Q: The target is an RNA polymerase sigma-70 region 4 domain-containing protein from Bacillaceae.

Target sequence: MEGISKFEKDYPLETPEGVYALFVDYDHVKSSAYDKTDFDAVDLLIDFDKACSKVCKTERQGTAIYLVFTKHLTQREAAERMGISQQAIHQLIWNVINKVSQYYRSSMHSVNGGFKA

Starting minibinder: DEELEEDEREARLVRAANRLRFKALRAARKSGASPETIAEIKAQIRKFIAKVDNGSVGPEELQEAVDEQFRQVLAAIRRRSQ

Folding the sequences together gives this model.
């Protein structure tokens, strides 16, 4: 993926932890991409948003991600807003995070012509 | 629930706005657009996002409105490069 190599140390997106870190830092990376016209960040975010859109198949998944990572609600606060349990919020969020990391793992193996993980 | 529906709308809007911003910048790079052209594109997108945020565009119309705005960005890039 173009422009990913300089972000690989902070955001190893093939791991759930890396995906989580980018969700947390998304607005910061967006500001760098847009305000400083950092095209490597632009390319990263286009690909990340594409991965997220392929993984988030329901309005509930997209809304949970938005409330927690864009509006900075705690998972409990997001659960109250959505009328579901905190455990359900946790599952919605981490299902997305895990599937996005799987998307990146599959892309890496596809480029190398083999399955490595 | 009216609060949940508004959250869903805002989530869709934010995602659409970010996609427009980044795709517009990538298109400008591919066309060799000047810093002045990039600044104008950013201003056009800012005005569009403000209009959508005012509720002038319904959820069913959002994707088409974003697509039309992107086409206008591409046209502006072509005019300035030609």
């Amino acid at each position: 993926m173009e422009g990913i190599s300089k972000f690989e140390k902070d955001y190893p997106l093939e791991t759930p932890e890396g995906v989580y870190a980018l969700f947390v830092d998304y607005d910061h990376v967006k500001s760098s991409a847009y305000d400083k016209t950092d095209f490597d960040a632009v390319d990263l975010l286009i690909d990340f948003d594409k991965a997220c859109s392929k993984v988030c198949k329901t309005e509930r998944q997209g809304t949970a991600i938005y409330l927690v990572f864009t509006k900075h609600l705690t998972q409990r606060e997001a659960a109250e807003r959505m009328g579901i349990s905190q455990q359900a919020i946790h599952q919605l969020i981490w299902n997305v995070i895990n599937k996005v990391s799987q998307y990146y793992r599959s892309s890496m193996h596809s480029v190398n012509g083999g399955f490595k993980a | 629930d009216e609060e949940l529906e508004e959250d869903e709308r805002e989530a869709r809007l934010v995602r659409a706005a970010n996609r427009l911003r980044f795709k517009a910048l990538r298109a400008a790079r591919k066309s060799g657009a000047s810093p002045e052209t990039i600044a104008e594109i950013k201003a056009q997108i800012r005005k569009f996002i403000a209009k959508v945020d005012n509720g002038s565009v319904g959820p069913e119309e959002l994707q088409e409105a974003v697509d039309e705005q992107f086409r206008q960005v591409l046209a502006a890039i072509r005019r300035r490069s030609q």

A: All structures and binding effects here are computed predictions, not measurements.

Q: What does D7K do to the starting binder?

A: Predicted affinity is much lower. The binder's Asp7 lies against the target's Leu67 and forms a salt bridge with its Arg81. Lysine would put positive charge beside that arginine, a likely cause, though the mutant has no reliably modelled pose. The starting design remains the template.

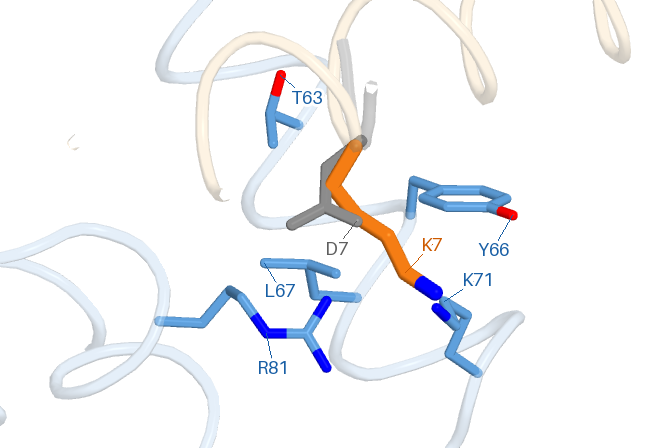
D7K overlaid on the template's pose near target Leu67 and Arg81, with the old side chain gray, the new one orange and target residues blue. These views use one predicted model apiece and draw its polar contacts as dashes; the text follows the consensus of the predictions, so the two can differ.

Q: What about E10V with A11G?

A: Predicted binding is greatly reduced, so neither is kept. Both original residues rest on target Tyr66, and Glu10 also hydrogen-bonds to it and pairs with target Lys71. Valine cannot make those polar contacts, and glycine tends to loosen helices. Either could matter, and the mutant's placement is uncertain.

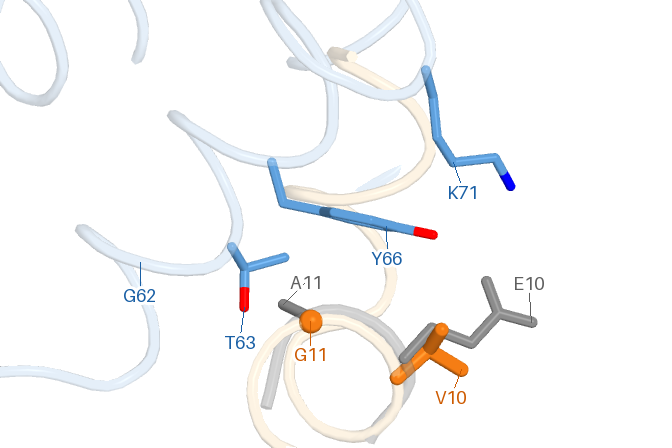
E10V and A11G overlaid on the template's pose near target Tyr66 and Lys71.

Q: How does V14F fare?

A: Predicted affinity is much higher, and this mutant becomes the template. Val14, on the binder's first helix, touches only Tyr66 of the target, whereas phenylalanine also reaches Tyr26 and Thr70. The larger ring probably fills space between the tyrosines. Binder Asn18 also gains a hydrogen bond to target Tyr26.

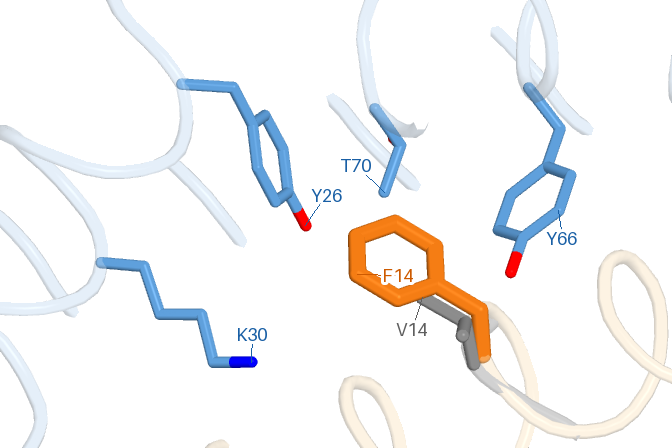
V14F with target Tyr26, Tyr66 and Thr70.

Q: And F22M?

A: Predicted binding is essentially unchanged, and Phe22 stays. Its ring sits against target Lys30, Ala33, Leu45 and Ile46. Methionine gives up Lys30 but adds Tyr34 and Val42, while binder Asn18 loses its contacts with target Tyr26 and Lys30. A long, flexible hydrophobic side chain seems an adequate substitute.

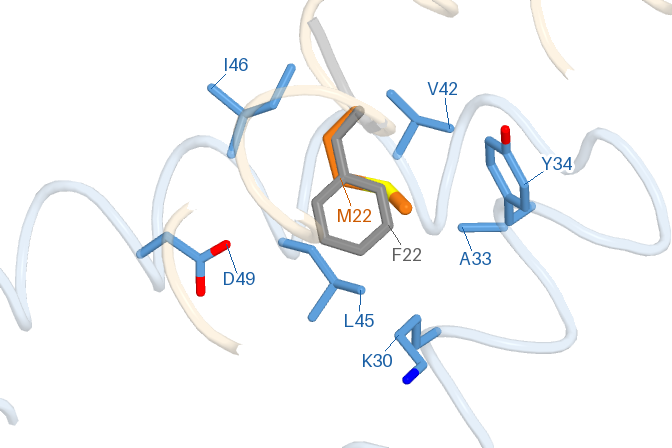
F22M among target Ala33, Tyr34, Val42, Leu45 and Ile46.

Q: What happens with R29F?

A: Predicted affinity is about the same, so the template stands. Both side chains lean on target Phe39. Arg29's salt bridge to target Asp43 disappears, but binder Arg26 takes it over, which may compensate.

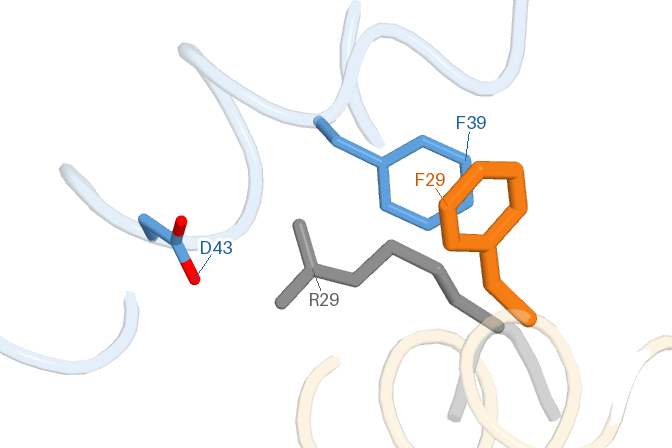
R29F beside target Phe39 and Asp43.

Q: What is the effect of R21Y?

A: The predicted effect is strongly negative, and Arg21 is retained. It touches target Tyr34 and Lys30, despite sharing the lysine's charge. Tyrosine removes that apparent repulsion and keeps only the Tyr34 contact. These differences do not readily explain so large a drop.

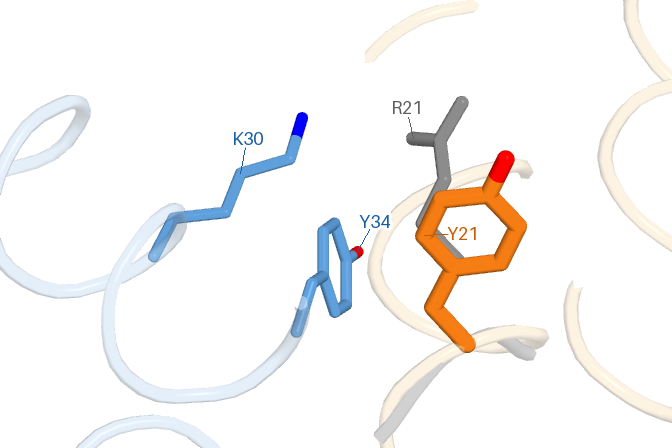
R21Y beside target Lys30 and Tyr34.

Q: How about E8K together with L25F?

A: The pair is expected to reduce affinity and is dropped. At binder position 8, lysine removes the like-charge pairing with target Glu59 but loses touch with Thr63. At position 25, phenylalanine keeps leucine's contacts with target Tyr34 and Val42 and adds Thr37 and Phe39. More contact need not mean a better fit, but neither substitution can be singled out.

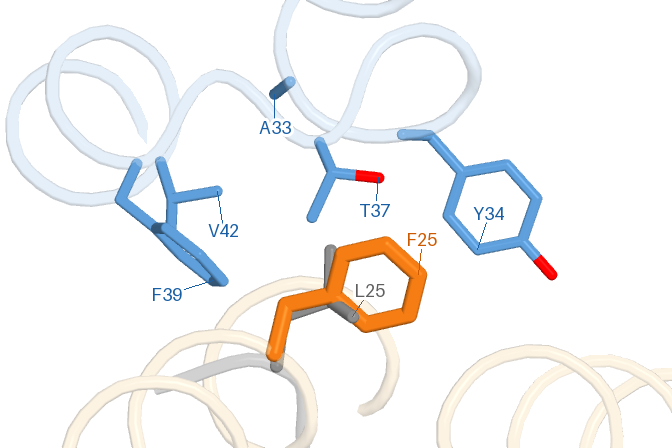
L25F among target Tyr34, Thr37, Phe39 and Val42.

Q: What does F22A give?

A: Predicted affinity is lower, so Phe22 remains. Alanine keeps target Ile46 but cannot reach Lys30, Ala33 or Leu45, probably leaving the hydrophobic patch underfilled. Binder Asn18 also shifts its packing from target Lys30 to Tyr26.

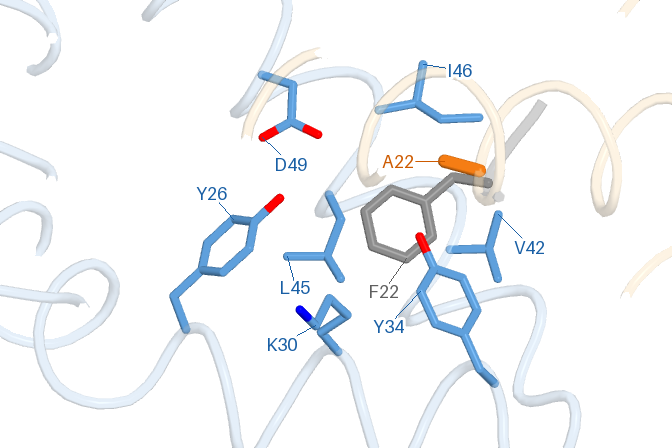
F22A with target Lys30, Leu45 and Ile46.

Q: And R12Y combined with I38L?

A: Predicted binding is sharply reduced, and both are discarded. Arg12 forms a salt bridge with target Glu59, while tyrosine finds no lasting partner. On the binder's second helix, Ile38 rests on Thr37 in a target loop, which leucine only grazes. Either loss could contribute.

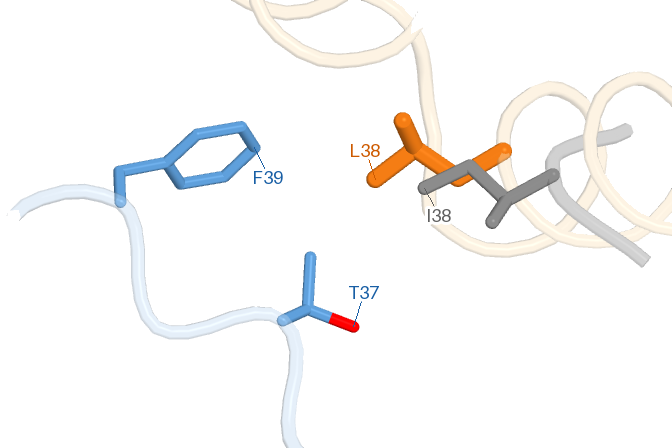
I38L near target Thr37 and Phe39.

Q: What comes of E8M with N18D?

A: Predicted binding is improved, and this mutant is the new template. Met8 keeps the contacts with target Glu59 and Thr63 without placing negative charge beside the glutamate. Asp18 retains the hydrogen bond to target Tyr26, now packs against it too, and replaces a hydrogen bond to Lys30 with a salt bridge. Binder Arg19 also gains a salt bridge to target Asp49 and a hydrogen bond to Ser53. Better charge matching is a plausible reason, though the substitutions' shares cannot be separated.

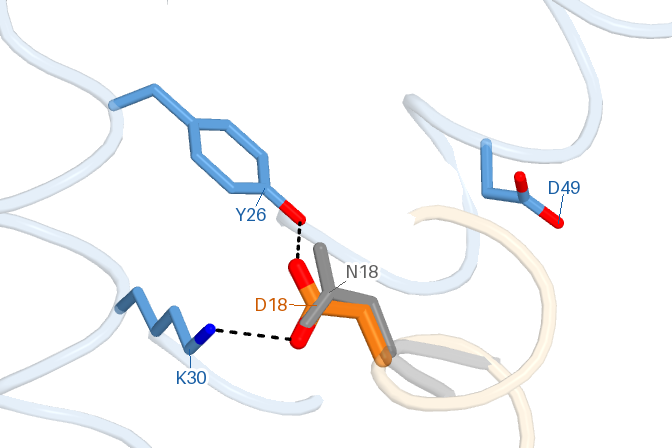
N18D with target Tyr26, Lys30 and Asp49.

Q: How does F22L compare?

A: Predicted affinity is far lower, and the template keeps Phe22. Leucine holds target Leu45 and Ile46 and adds Tyr34 and Val42, but loses Lys30 and Ala33. Binder Phe14 and Asp18 also stop packing against target Tyr26, as does Arg12 against Glu59. Reach may matter: phenylalanine and methionine touch Ala33, while leucine and alanine do not. That leaves unexplained why leucine's drop is the larger.

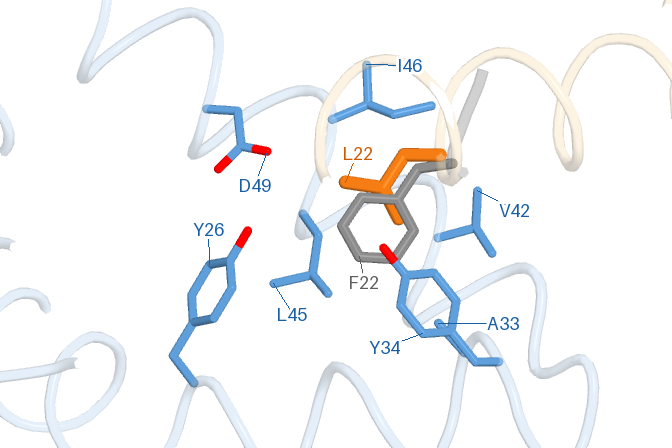
F22L among target Ala33, Tyr34, Val42, Leu45 and Ile46.

Q: What about R21L?

A: This is expected to reduce affinity greatly, so it is not adopted. Leucine still touches target Tyr34 and removes the like charge near Lys30, but binder Arg12 and Phe22 lose packing against target Glu59 and Ala33, respectively. As with tyrosine, relieving the apparent repulsion does not pay, and why arginine is preferred remains unclear.

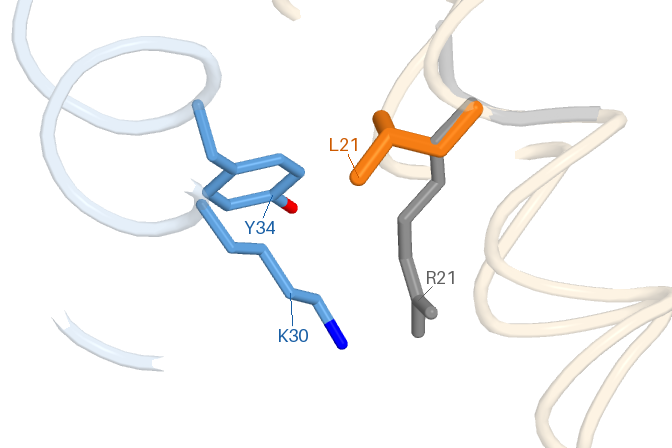
R21L beside target Lys30 and Tyr34.

Q: What does R15P do?

A: The predicted effect is strongly negative, and Arg15 stays. In the template it forms a salt bridge with target Asp49 and a hydrogen bond with Ser53, and proline makes neither. Proline probably also distorts the first helix, which would fit the contacts lost along it: binder Glu10 with target Lys71, Arg12 with Glu59, and Arg19 with Ser53.

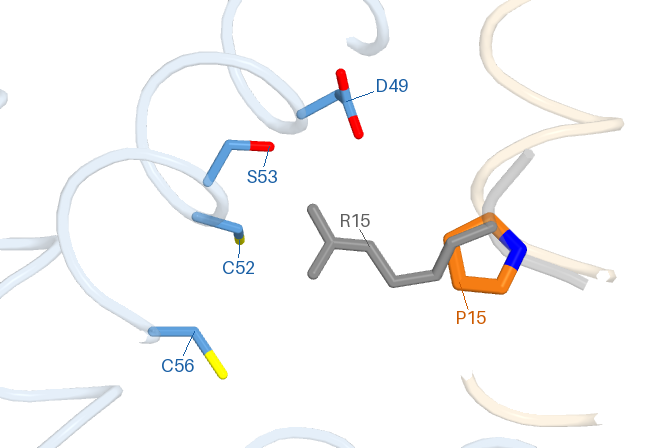
R15P near target Asp49 and Ser53.

Q: And R15T?

A: Predicted binding is reduced, though less than with proline, and the template is unchanged. Threonine only brushes target Asp49 and loses the bond to Ser53. This suggests that arginine's length and charge matter, with proline adding a backbone penalty.

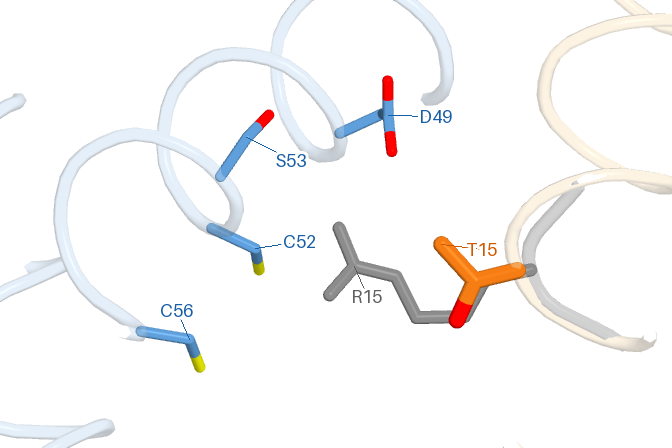
R15T near target Asp49 and Ser53.

Q: How does R46E fare?

A: It is expected to enhance affinity and joins the template. Arg46, on the binder's second helix, has no persistent target contact. Glutamate lies against target Tyr34 and hydrogen-bonds to it, so the gain probably comes from bringing an unused position into the interface.

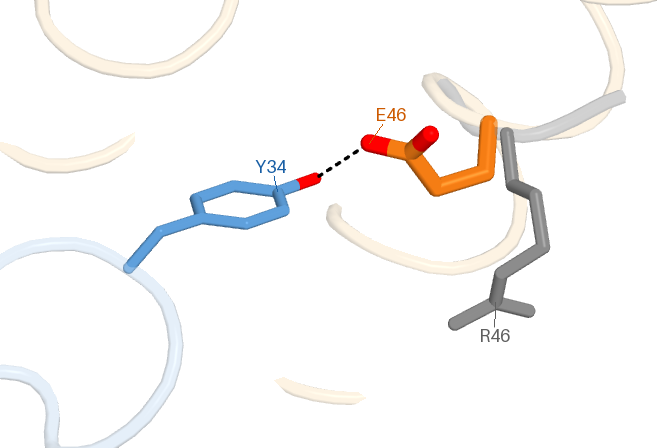
R46E beside target Tyr34.

Q: What happens with N54E?

A: Predicted binding is about unchanged, so Asn54 stays. Neither side chain at this second-helix position makes lasting contact with the target. Binder Glu10 loses its hydrogen bond to target Tyr66, with no evident cost.

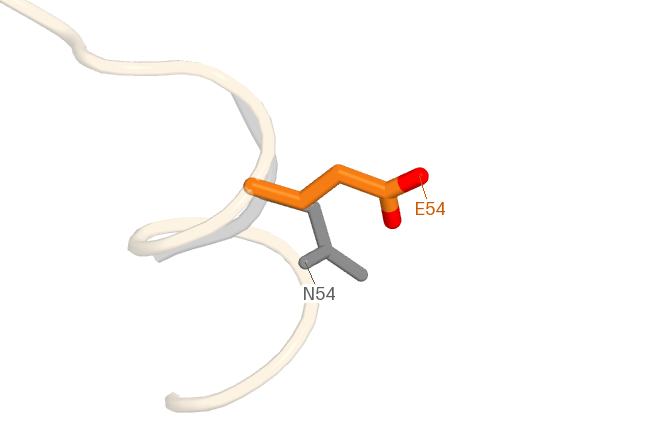
N54E, with no target residue near enough to be drawn.

Q: Which design is best overall?

A: The one carrying E8M, V14F, N18D and R46E. Its predicted affinity is much higher than the starting design's, and its interface is modelled with confidence.

Its sequence: DEELEEDMREARLFRAADRLRFKALRAARKSGASPETIAEIKAQIEKFIAKVDNGSVGPEELQEAVDEQFRQVLAAIRRRSQ

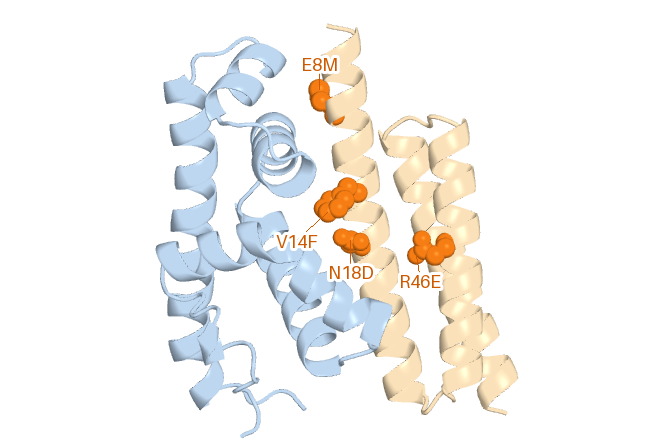
The whole final complex, with the target pale blue, the binder pale orange and the side chains that differ from the start as orange spheres.

Q: What does this target want from a binder?

A: The predictions favor a long, unbroken helix that combines hydrophobic packing with matched charges. Binder position 14 suits an aromatic ring against target Tyr26, Tyr66 and Thr70. Position 22 needs phenylalanine or methionine spanning target Ala33, Leu45 and Ile46.

Among charges, the predictions favor binder Asp7 facing target Arg81, Arg15 near Asp49, and Glu46 on the second helix reaching Tyr34. Arg21 is also preferred, despite the target's nearby Lys30. With evidence only from paired substitutions, they favor binder Met8 and Arg12 by target Glu59, Asp18 by Lys30, Glu10 and Ala11 on Tyr66, Leu25 on Val42, and Ile38 on Thr37. Binder positions 29 and 54 appear more tolerant.

They argue against positive charge at binder position 7, proline or threonine at 15, tyrosine or leucine at 21, and shorter side chains at 22.